The target is the bacterial citrate lyase acyl carrier protein.

Target sequence: MIGSKGVVMEIQKTASAGTTEKCDCLVTVSTGSGGRTVELKSKVLYEYGDRMVALVHHCLTQMGIQDALVEVEDMGAFDHILVARLQAAVYRSQDKTENIPWGDLLYE

Starting binder sequence: SRIAQDREAARKVLAKMLSLFERKAKEGKLKNKARVRKFLENVWDAYKELGFKEIDEESEERIKKLLKQI

Predicted structure:
Amino acid sequence: MIGSKGVVMEIQKTASAGTTEKCDCLVTVSTGSGGRTVELKSKVLYEYGDRMVALVHHCLTQMGIQDALVEVEDMGAFDHILVARLQAAVYRSQDKTENIPWGDLLYE
Amino acid sequence: SRIAQDREAARKVLAKMLSLFERKAKEGKLKNKARVRKFLENVWDAYKELGFKEIDEESEERIKKLLKQI
């Protein structure tokens, strides 16, 4: 991959971010079984579920992650919350707590 | 703490999202204005009605300004 945004990451262990409080979501990432699987439990599943799943896949693509199980327990999280929780969980899965490019994956 | 780290992360992601909206609006390239407006209104309402702690005063002012532009 050529360019300034050629980030490739791997899930190293199970890790979580966020809570199940109102307007939040709990995101748990773990190694997949040869691909990407997103499991969503949401109080707004039938209205926004497809968009939330698409956003998770977009973020995984931008991070170069090809093998992951992402479990989301959503209590009405806004898009920026979901993105933040996913980034946090992925970086925690690598024991990384510094120099996290928060929100940079929102570029095309 | 983890909770404090998560809250700060959410603030930073929101700030980046607002910067993207601001840039696109200034360039006349903001697509899906109706969706962006609804997102901004919902975040604003959560701050005002529910005491949503994932937004700060700077972001609140940016949201208000953006809503007037679009």

All structures and binding effects here are predicted rather than measured, and could be mistaken.

## Mutant 1: R7K and R23A

Together, R7K and R23A are likely very detrimental to binding relative to the starting design, our first incumbent. In the binder's first helix, position 7 only grazes target R85 with either side chain, and position 23 has no lasting contact. Binder K16 loses its hydrogen bond to the target's W102 backbone, but the contacts do not readily explain so large a drop.

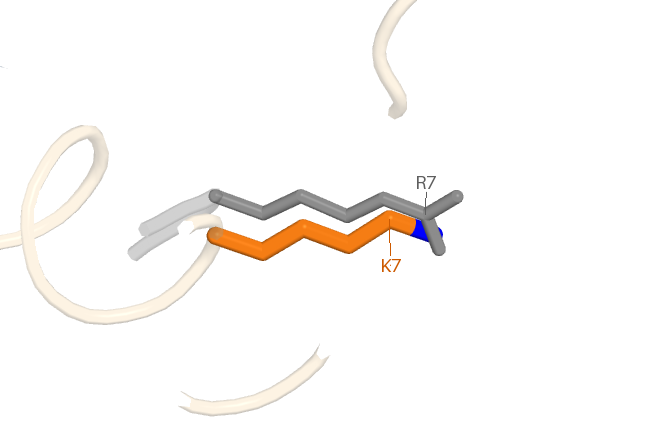
R7K, with no target residue near enough to draw; close-ups show old side chains gray, new ones orange and target residues blue. These views use one predicted model apiece and draw its polar contacts as dashes; the description keeps to bonds found in a majority of the models.

## Mutant 2: D6Q and E54D

Owing to D6Q and E54D, the modelled complex weakens sharply. In the first helix, binder D6 hydrogen-bonds to the target's G18 backbone, makes a backbone hydrogen bond with target R85 and forms a salt bridge with target R92. Binder loop residue E54 pairs with that same R85. Glutamine removes a charge and aspartate shortens a reach, so either could matter; the mutant cannot be placed reliably.

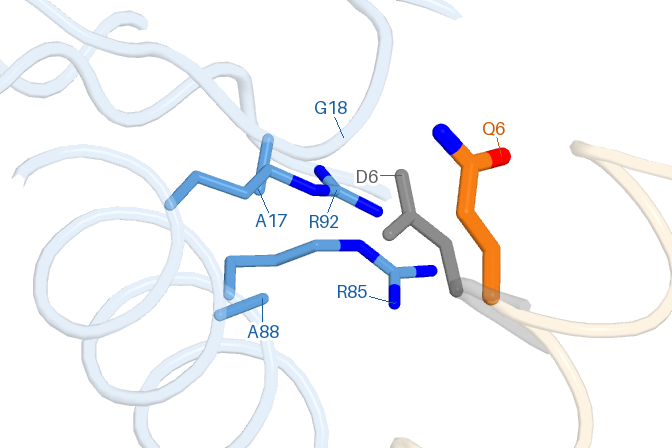
D6Q laid onto the incumbent's pose, near target G18, R85 and R92.

## Mutant 3: D45N and E54H

Carrying D45N and E54H, the binder is essentially unchanged in predicted binding, and the incumbent stays. Position 45, in its second helix, makes no steady contact. Histidine gives up E54's contacts with target I81 and R85, which suggests they are dispensable and points to D6Q as the previous mutant's trouble.

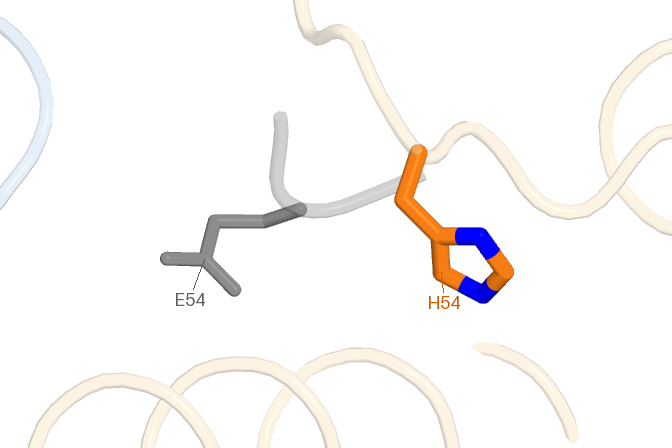
E54H, with the old binder laid onto the new pose and no target residue close enough to show.

## Mutant 4: D6T and K38I

The pair D6T and K38I is likely very harmful to binding, and no dependable pose emerges. Binder K38, in the second helix, only brushed target Y48. Suspicion therefore falls on threonine, which has no charge to offer target R92.

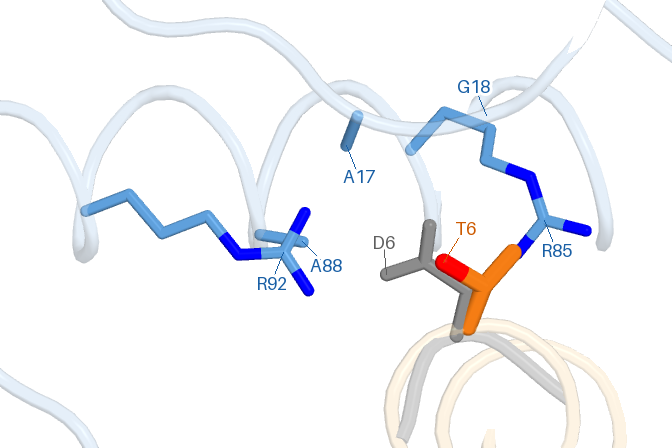
D6T laid onto the incumbent's pose, near target G18, R85 and R92.

## Mutant 5: A10L and F52Y

With A10L and F52Y, the complex is predicted to weaken. In the binder's loop, F52 rested against target C23, F78 and I81, whereas tyrosine just skims I81. In the first helix, leucine presses on target I81 and R85, which alanine hardly reached. Binder D6 loses its hydrogen bonds to target G18 and R85, perhaps because the added bulk nudges the helix.

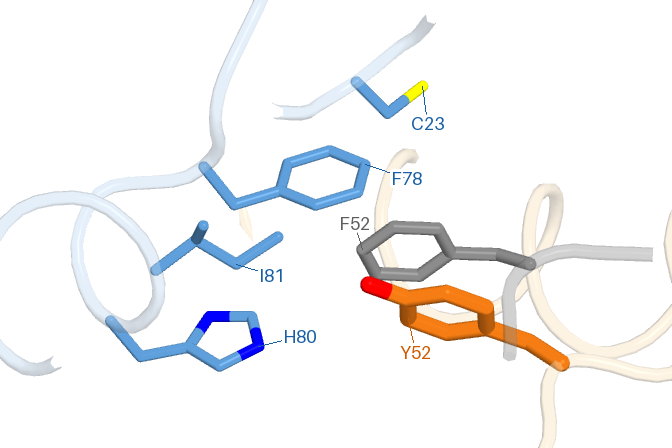
F52Y beside target C23, F78, H80 and I81.

## Mutant 6: N42D and F52E

Carrying N42D and F52E, the binder improves in predicted binding and becomes the incumbent. Its second-helix position 42 lies against target F78 before and after. E52 gives up the phenylalanine's packing, while binder E54 leaves target I81 and R85 and escapes the like charge of target D24. These contacts do not clearly explain the gain, and neither replacement can be credited alone.

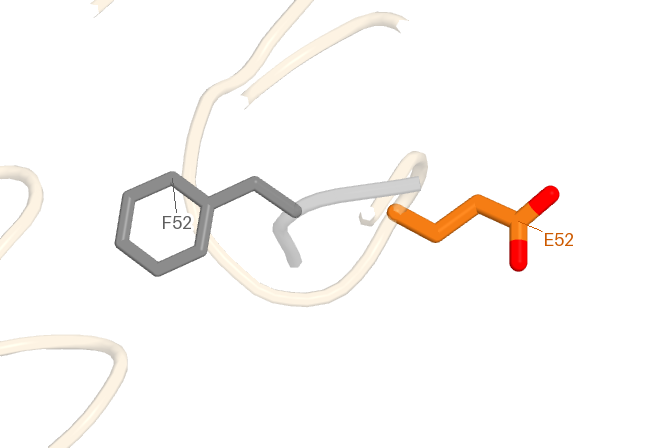
F52E, with the old binder laid onto the new pose and no target residue within drawing range.

## Mutant 7: D6Y and A46D

Relative to the new incumbent, D6Y and A46D are likely very detrimental, leaving the binder's placement uncertain. Tyrosine puts a large neutral ring where aspartate paired with target R92. A46D puts a charge where the second helix met hydrophobic target F78. Both are plausible costs.

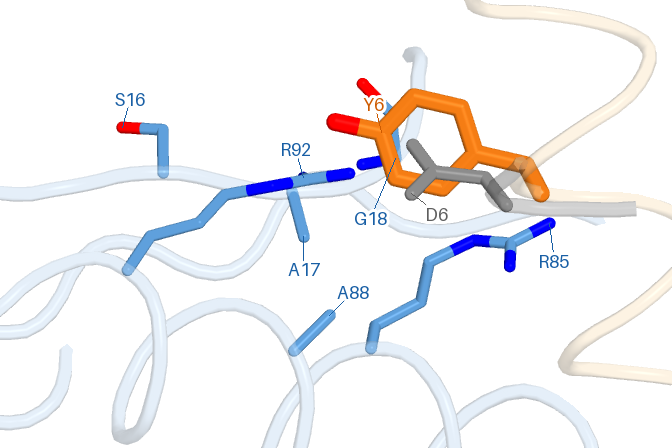
D6Y laid onto the incumbent's pose, near target G18, R85 and R92.

## Mutant 8: E49D and E54W

After E49D and E54W, the modelled complex holds about as before, and neither is kept. The shorter acid in the second helix loses a faint touch with target K22. Tryptophan in the loop gains packing against target D24 and I81, a reminder that extra contact need not improve a prediction.

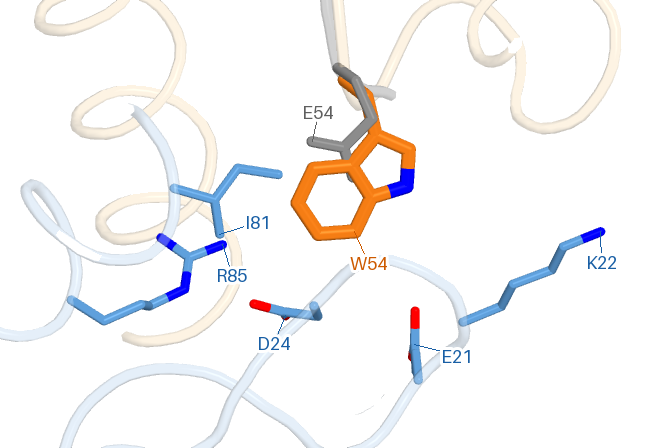
E54W near target D24, I81 and R85.

## Mutant 9: A10S and W44Y

With A10S and W44Y, the binder is expected to bind better, and both pass into the incumbent. Serine settles against target I81, which alanine only brushed, while binder I3 gains packing with target T19 and binder D6 with target R85. Second-helix position 44 has no steady target contact either way. Serine may fit a tight space well, though tyrosine could help indirectly.

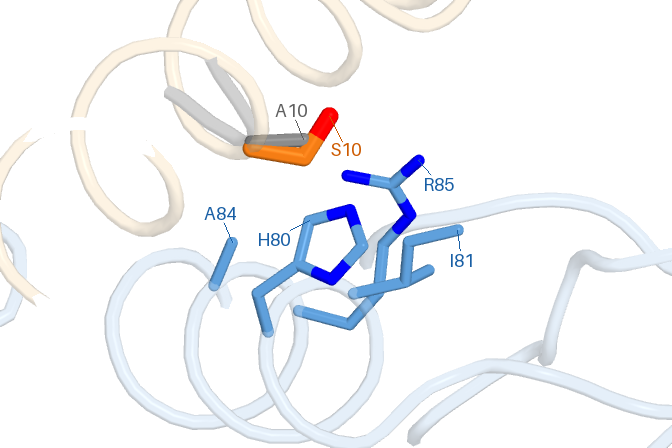
A10S among target H80, I81, A84 and R85.

## Mutant 10: M17L and D42L

The replacements M17L and D42L are likely very damaging to binding. Binder position 42 still meets target F78. In the first helix, M17 lay against target D79, H80 and L106, but leucine meets Y107 instead. Its shorter, branched side chain may be unable to follow methionine's flexible path, although D42L could share the blame.

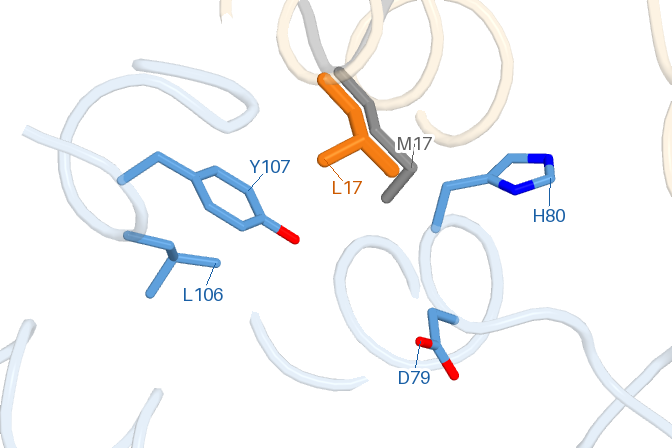
M17L with target D79, H80, L106 and Y107.

## Mutant 11: A46H and E54N

With A46H and E54N, the predicted complex is about as strong as before, so the incumbent stands. Histidine keeps alanine's contact with target F78, suggesting room for a ring. Asparagine meets target I81 more fully and hydrogen-bonds to target R85, while binder V43 loses touch with target H80.

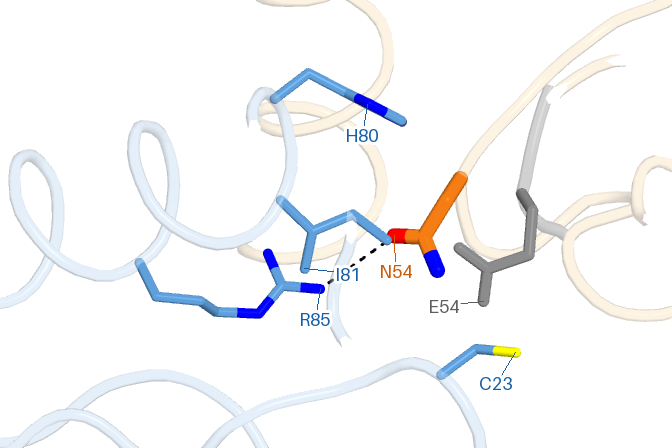
E54N near target C23, H80, I81 and R85.

## Mutant 12: L20I and E54N

Carrying L20I and E54N, the binder is about level with the incumbent in computed binding and is set aside. Its first-helix position 20 trades target Y107 for L106, one hydrophobic contact for another. Asparagine again hydrogen-bonds to target R85 without evident benefit.

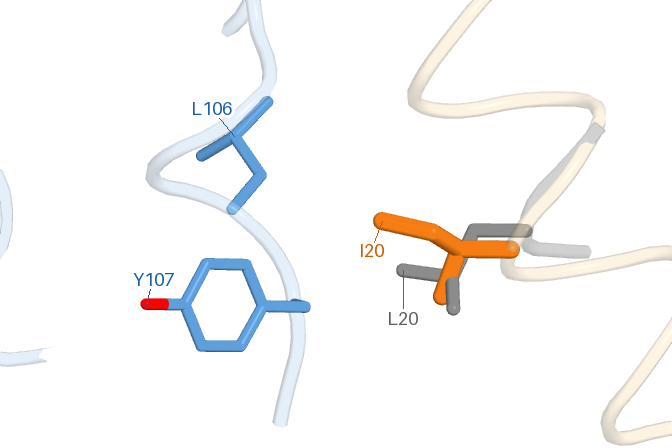
L20I beside target L106 and Y107.

## Mutant 13: K38R and I55V

Together, K38R and I55V are likely neutral for binding, and neither carries forward. Both positions lacked steady contacts. Now arginine hydrogen-bonds to target Y48, the loop valine grazes target H80, and binder E54 regains its salt bridge with target R85. Renewed repulsion from target D24 may offset these gains.

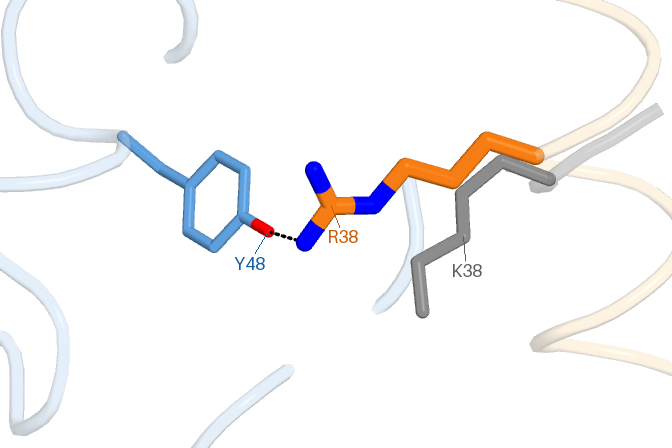
K38R beside target Y48.

## Mutant 14: S10E and V43I

Owing to S10E and V43I, the computed complex weakens. In the second helix, isoleucine keeps valine's contacts with target F78 and H80. Glutamate adds a salt bridge to target R85, but binder R2, I3 and D6 lose contacts with target R92, T19 and G18, respectively. As with leucine, a larger residue at position 10 may unseat the start of the helix.

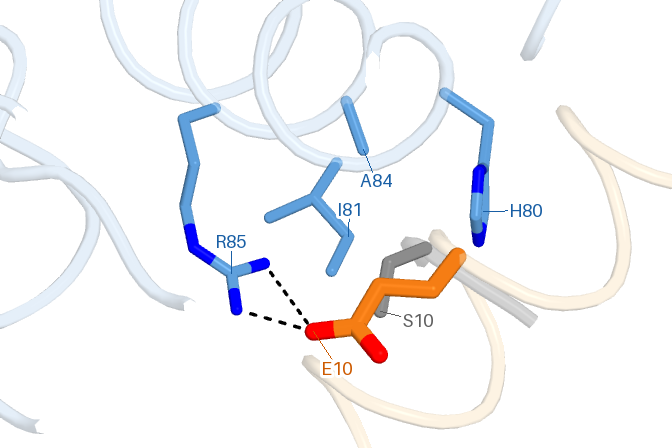
S10E among target H80, I81, A84 and R85.

## Mutant 15: R2W and L14K

Carrying R2W and L14K in its first helix, the binder is greatly impaired in predicted binding. Tryptophan keeps the contact with target R92, removes a like-charge pairing and reaches target T97. Lysine abandons leucine's packing against target H80, and the pose shifts, parting binder S10 from target I81. A charge at a formerly hydrophobic contact seems the likelier cause.

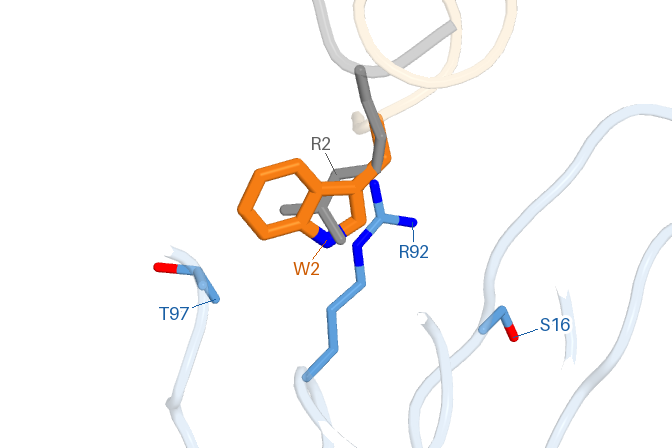
R2W near target S16, R92 and T97.

## Mutant 16: S10E and F39L

Combining S10E with F39L is likely very detrimental to binding. Glutamate again pairs with target R85. In the second helix, leucine loses phenylalanine's hold on target F78, and binder V43 comes away from target F78 and H80. The drop exceeds that of the other S10E mutant, suggesting that the aromatic ring helps seat this helix.

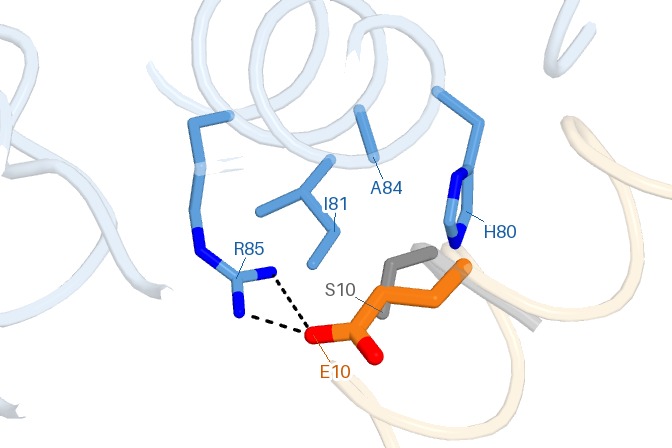
S10E in this mutant, with target H80, I81, A84 and R85.

## What the predictions favor

The best design overall is mutant 9, which carries A10S, N42D, W44Y and F52E and is predicted to bind better than the start.

Final sequence: SRIAQDREASRKVLAKMLSLFERKAKEGKLKNKARVRKFLEDVYDAYKELGEKEIDEESEERIKKLLKQI

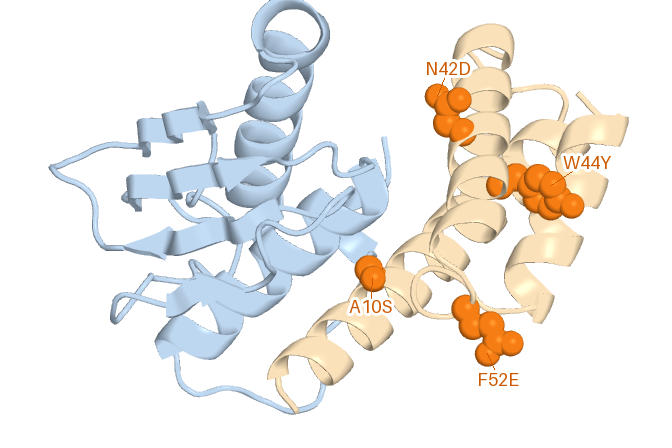
The final complex, with the target pale blue, the binder pale orange and side chains that differ from the start as orange spheres.

The binder's first helix carries most of the modelled interface. The predictions favor aspartate at position 6, facing target R92 and the G18 backbone, and a small residue such as serine at 10, against target I81. They favor leucine at 14 and flexible methionine at 17 around target H80. Binder V13, nestled between target H80 and W102, and binder K16, paired with target D104, also contribute contacts but were never varied.

On the second helix, the predictions favor aromatic F39 against target F78, supported by binder positions 42, 43 and 46. The loop appears more forgiving: position 52 needs no ring, and 54 accepts varied side chains.

Because replacements came in pairs, these preferences are inferences. They argue for keeping binder R7, which pairs with target E21 in the final model, and against removing the acid at 6, adding bulk at 10, placing a charge at 14, or substituting leucine at 17 or 39.